The target is a shikimate kinase from Eubacteriales, an enzyme that phosphorylates shikimate on the route to aromatic amino acids. The binder is a nanobody, numbered sequentially along its chain rather than by an antibody scheme.

Target sequence: MNIILVGFSGAGKTTVGREISKLANMGFIDTDTLIERRSGLIIQDIFKYYGQRYFRYVEKEIINELRFTKNKVISTGGGAFISKNNIENLKATGVVFFLNASMDTILREGTPANRPLLVNEDRIMIEKLYNSRMPFYKKADYELYIDNKTPYTIAKEIINIFCSYRKNYGNIKESF

Starting nanobody: EVQLVESGGGLVQAGGSLRLSCVASGIDVDDNALAWYRQPPGNERDWVATILGDDTDYADSVKGRFTVSRDNAKNTLYLQMNSLEPEDTATYYCWDLYNDIWGQGTLVTVSS

The target's site combines several helices with a loop around Gly79 and Ile82. It offers basic side chains such as Arg56, Lys60 and Lys84, and nonpolar ones such as Leu129 and Phe136. Every structure and effect on binding described here comes from computational prediction, not measurement.

Each step makes substitutions in the working design, the best nanobody so far, and is compared with it.

Q: What happens with Tyr98 to Phe and Asn99 to Gln, both in the nanobody's CDR3?

A: The variant is far inferior by the score. Tyr98 hydrogen-bonds to the target's Glu59 and Asn86, and Asn99 to its Arg56. Phenylalanine lacks the hydroxyl and glutamine is longer, but no reliable complex emerges to show which matters.

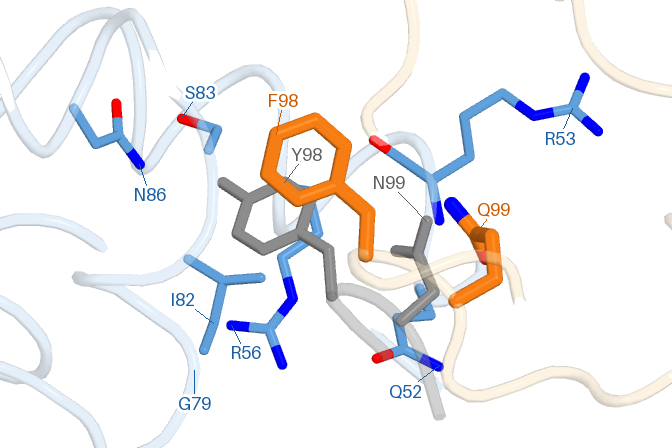
Tyr98 to Phe and Asn99 to Gln near target Arg56, Ile82 and Asn86, with old side chains gray, new ones orange and target residues blue. These views use one predicted model apiece and draw its polar contacts as dashes; only those that persist from model to model count as bonds in the text.

Q: What about Asp30 to Ile in CDR1 with Leu52 to Pro in CDR2?

A: A much weaker binder is expected, and its placement is uncertain. Isoleucine cannot keep Asp30's salt bridge to target Lys84. Proline may distort the loop where Leu52 rests against the target's Lys84 and Phe136. Either could be responsible.

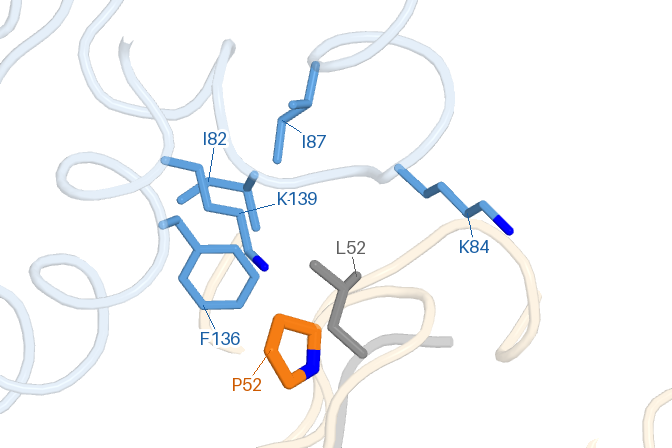
Leu52 to Pro beside target Lys84 and Phe136.

Q: How do Leu97 to Asn and Ile101 to Asn fare in CDR3?

A: The pair is inferior by the score. Asn97 gains hydrogen bonds to the target's Ser132 and Arg133 but gives up leucine's packing against Phe136, while Asn101 loses isoleucine's contact with target Gln52. The new polar bonds apparently do not repay the lost packing.

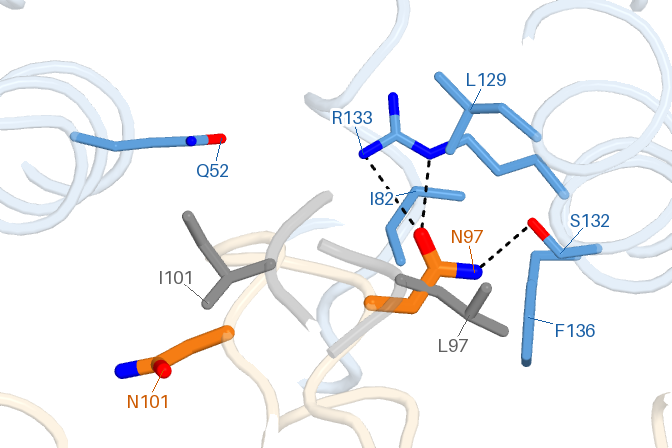
Leu97 to Asn and Ile101 to Asn with target Gln52, Ser132, Arg133 and Phe136.

Q: What does Asp100 to Trp do in CDR3?

A: It is expected to weaken binding greatly. Asp100 lies against target Leu129, which might seem to invite a nonpolar partner. Yet the tryptophan variant finds no dependable pose, perhaps because the ring is too large.

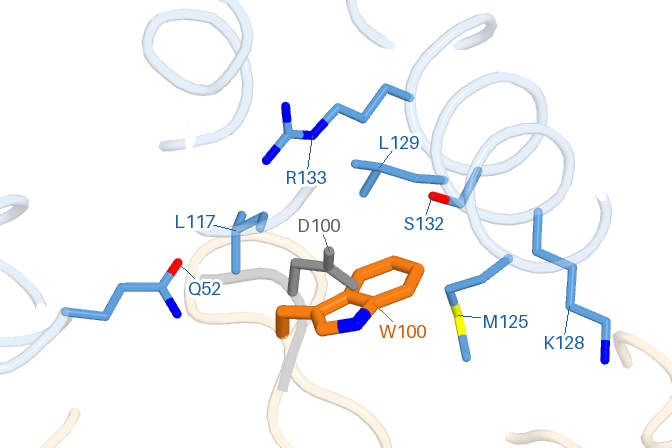
Asp100 to Trp among target Leu117, Met125 and Leu129.

Q: And Asn99 to Asp?

A: The score is essentially unchanged. The hydrogen bond to target Arg56 becomes a salt bridge, and contacts with target Gln52 appear. An exposed charge pair may gain little over the water it displaces. Asn99 stays.

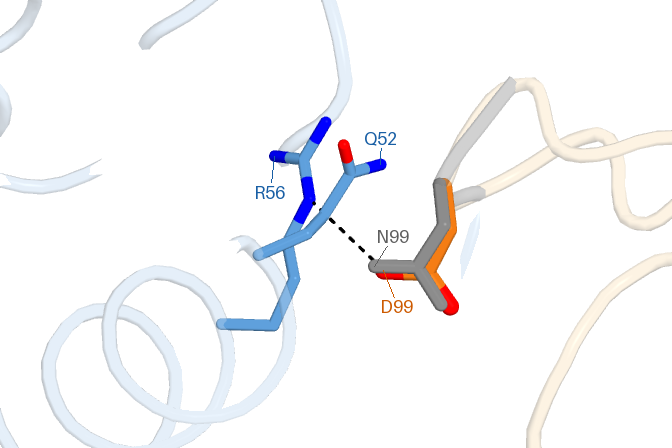
Asn99 to Asp with target Gln52 and Arg56.

Q: What follows from Asp100 to Phe with Ile101 to Ser?

A: This design is far inferior by the score, with no trustworthy pose. It puts another ring where aspartate meets target Leu129 and shrinks the side chain touching target Gln52. Crowding would fit the tryptophan result, though serine may contribute.

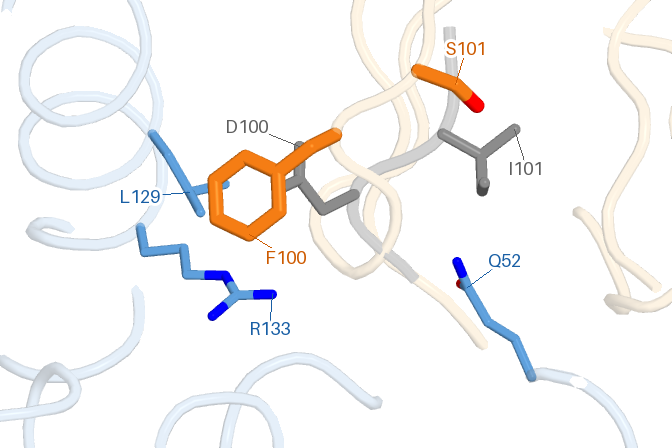
Asp100 to Phe and Ile101 to Ser, laid onto the earlier design's pose, near target Gln52 and Leu129.

Q: How does CDR1 respond to Asp31 to Gly and Asn32 to Ser?

A: Predicted binding is much weaker, and the complex is unresolved. Asp31 forms a salt bridge with target Lys60 and hydrogen bonds with Ser83 and Asn85, whereas Asn32 only grazes the target. Losing the carboxylate is the likelier cause, although this step does not isolate it.

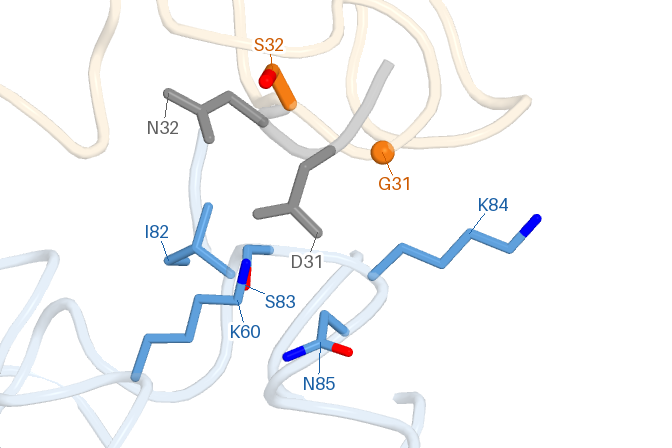
Asp31 to Gly and Asn32 to Ser with target Lys60, Ser83 and Asn85.

Q: What about Gly53 to Asn in CDR2 with Trp95 to Asp in CDR3?

A: By the score, the result is far inferior, and it cannot be placed with confidence. Gly53 hardly reaches target Lys84, but Trp95 covers the target's Lys128, Leu129 and Ser132, a surface too broad for aspartate.

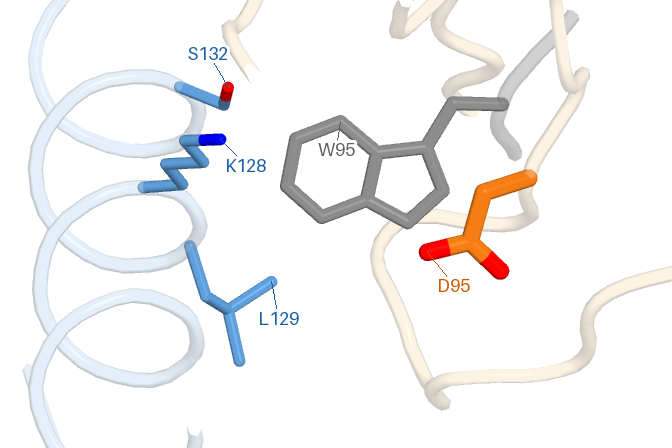
Trp95 to Asp facing target Lys128, Leu129 and Ser132.

Q: And Trp95 to Asp alone?

A: It too is expected to be a much weaker binder, again without a credible pose. This substitution thus suffices for a large loss. Target Lys128 seems to favor a ring along its hydrocarbon stem over an opposite charge.

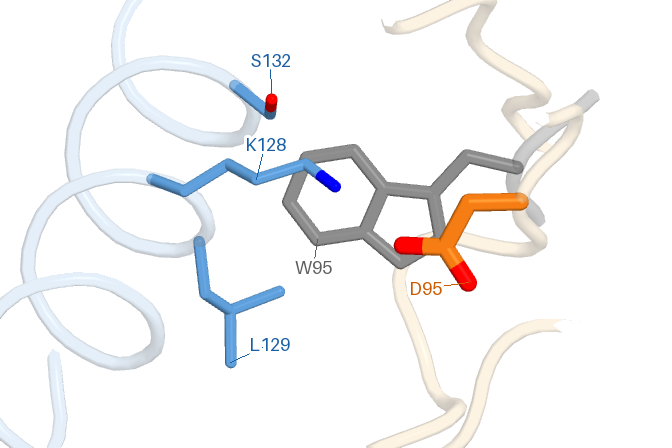
Trp95 to Asp alone, with target Lys128, Leu129 and Ser132.

Q: What do Tyr98 to Gln and Asp100 to Asn bring?

A: The variant is superior by the score and becomes the working design. Gln98 gives up the bonds to target Glu59 and Asn86, but keeps its backbone bonds to Arg56 and Arg133 and adds a hydrogen bond to the backbone of Gly79. Asn100 still meets target Leu129 and now bonds to Glu121 and the backbone of Leu117. Amides can donate hydrogen bonds, which plausibly suits these partners, though the credit cannot be divided. Elsewhere, Asp30 loses its salt bridge.

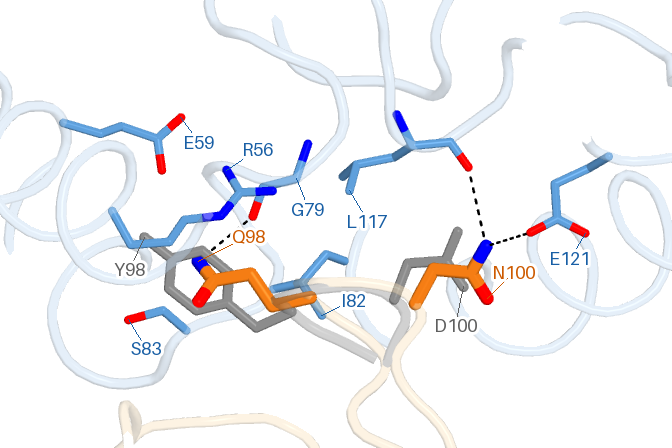
Tyr98 to Gln and Asp100 to Asn with target Arg56, Gly79, Leu117 and Glu121.

Q: What comes of Asp30 to Glu with Trp95 to Ile?

A: Much weaker binding is predicted. Position 30 only brushes target Lys84 before and after, while Ile95 holds none of tryptophan's contacts. The backbone bond between nanobody Ala33 and target Ile82 also disappears. Being nonpolar is probably not enough at position 95 without the ring's reach.

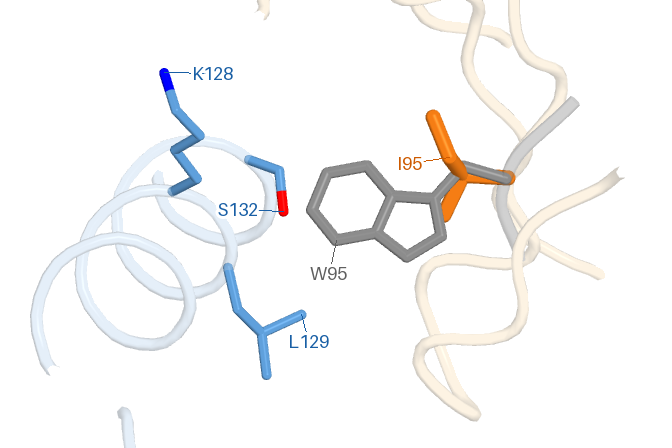
Trp95 to Ile opposite target Lys128, Leu129 and Ser132.

Q: How does Asn99 to Met compare?

A: The two are about level by the score. Methionine replaces the hydrogen bond to target Arg56 with packing and adds a backbone bond to Gln52, while nanobody Asp31 loses two hydrogen bonds. The changes may cancel, and Asn99 is kept.

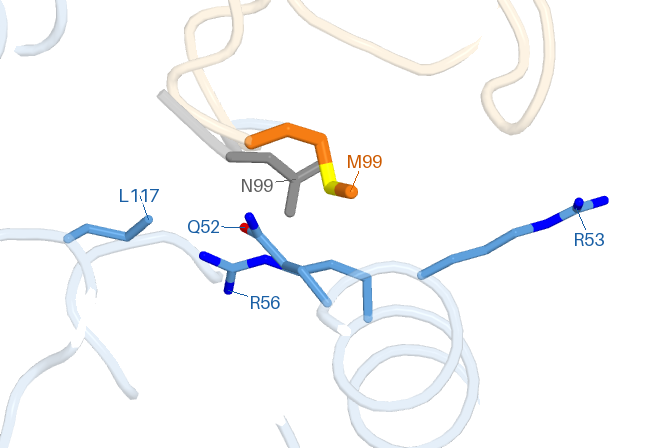
Asn99 to Met beside target Gln52 and Arg56.

Q: What is the effect of Leu52 to Thr?

A: The variant is expected to be a weaker binder. Threonine still touches target Phe136 but no longer Lys84, and CDR1 loses bonds to target Ile82 and Ser83. Leucine's longer side chain may help seat the neighboring loop.

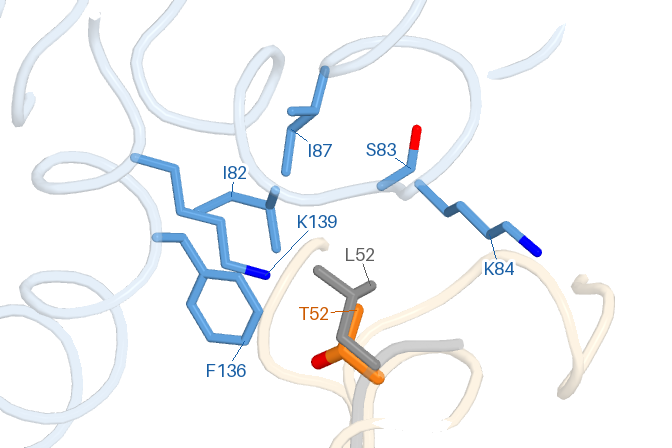
Leu52 to Thr with target Ile82, Lys84 and Phe136.

Q: And of Asp31 to His?

A: It is far inferior by the score. Histidine keeps the backbone-to-backbone bond with target Lys84 and the packing against Asn85, but loses the Lys60 salt bridge and the bonds to Ser83 and Asn85. This single substitution points to a need for the compact carboxylate.

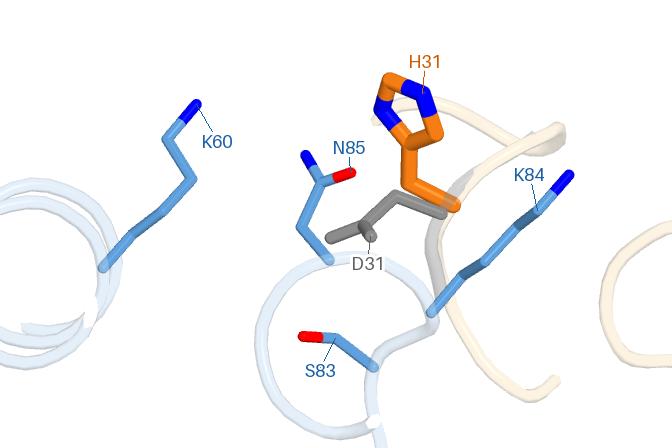
Asp31 to His among target Lys60, Ser83, Lys84 and Asn85.

Q: What does Ala33 to Gly do in CDR1?

A: A much stronger binder is expected, and it becomes the working design. Glycine keeps the backbone bond to target Ile82 and loses alanine's contact with Phe136. The contacts do not explain the gain, although removing the methyl might ease a tight fit.

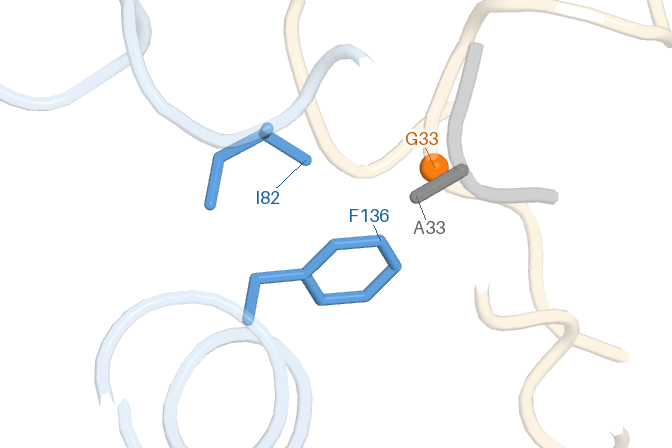
Ala33 to Gly next to target Ile82 and Phe136.

Q: How about Asp30 to Tyr?

A: The score hardly moves. Tyrosine lies against target Lys84, which aspartate scarcely reaches, but packing at this edge seems to add little. Asp30 remains.

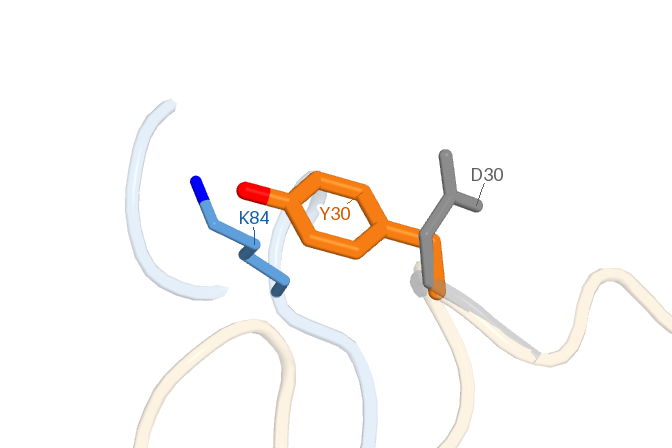
Asp30 to Tyr beside target Lys84.

Q: What happens with Leu52 to Trp and Asn100 to Tyr?

A: The pair is far inferior by the score and yields no convincing complex. Leu52 now nestles against the target's Pro135, Phe136 and Lys139, while Asn100 bonds to its Glu121. Either ring could crowd the interface, and every aromatic tried at position 100 accompanies a large loss.

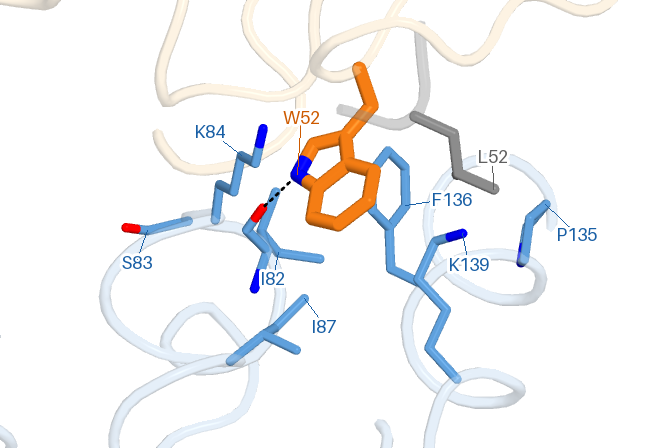
Leu52 to Trp near target Pro135, Phe136 and Lys139.

Q: And with Asn99 to Lys?

A: Binding is expected to be weaker. Lysine trades the hydrogen bond to target Arg56 for packing, and nanobody Ile101 loses contact with target Gln52. Since neutral methionine makes similar contacts without penalty, a positive charge beside Arg56 is the likely trouble.

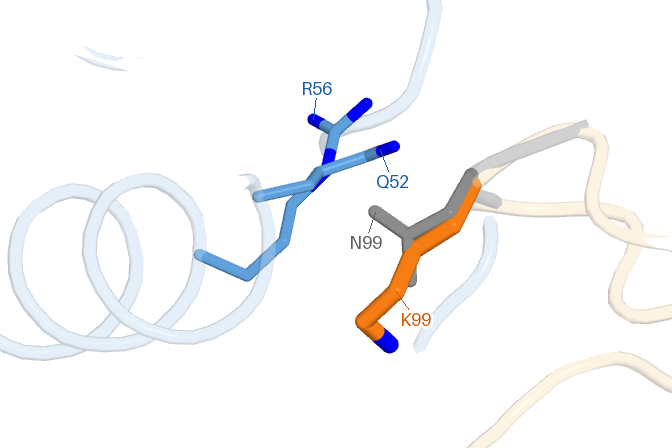
Asn99 to Lys with target Gln52 and Arg56.

The best design carries Ala33 to Gly, Tyr98 to Gln and Asp100 to Asn. It is far superior to the starting nanobody by the score, and its interface is predicted with confidence.

Final nanobody: EVQLVESGGGLVQAGGSLRLSCVASGIDVDDNGLAWYRQPPGNERDWVATILGDDTDYADSVKGRFTVSRDNAKNTLYLQMNSLEPEDTATYYCWDLQNNIWGQGTLVTVSS

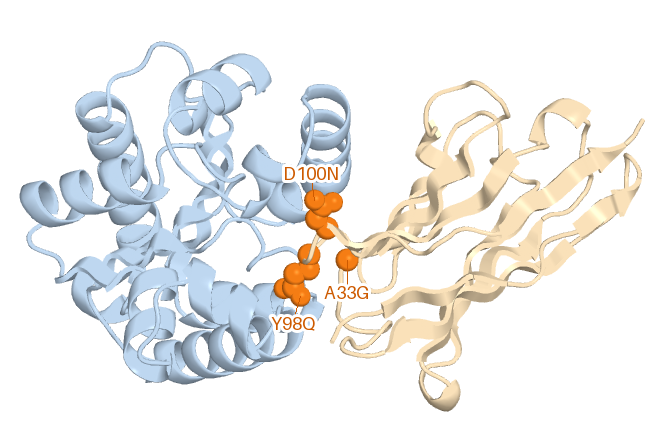
The whole final complex, with the target pale blue, the nanobody pale orange and side chains that differ from the start as orange spheres.

The predictions favor a binder that grips the target's loop with polar bonds and covers the nearby helix with well-sized nonpolar groups. In CDR1, that means aspartate at 31 for target Lys60, Ser83 and Asn85, and glycine at 33 against Ile82. The favored packing comes from tryptophan at 95 over target Lys128 and Leu129, and leucines at 52 and 97 against Phe136. Amides at 98 and 100, supported only as a pair, reach target Gly79 and Glu121.

Position 30 tolerates tyrosine, and 99 accepts aspartate or methionine, without gain. The predictions argue against replacing Asp31, shrinking Leu52 or Trp95, making 97 and 101 polar together, putting an aromatic ring at 100, or placing a positive charge at 99 beside the target's Arg56.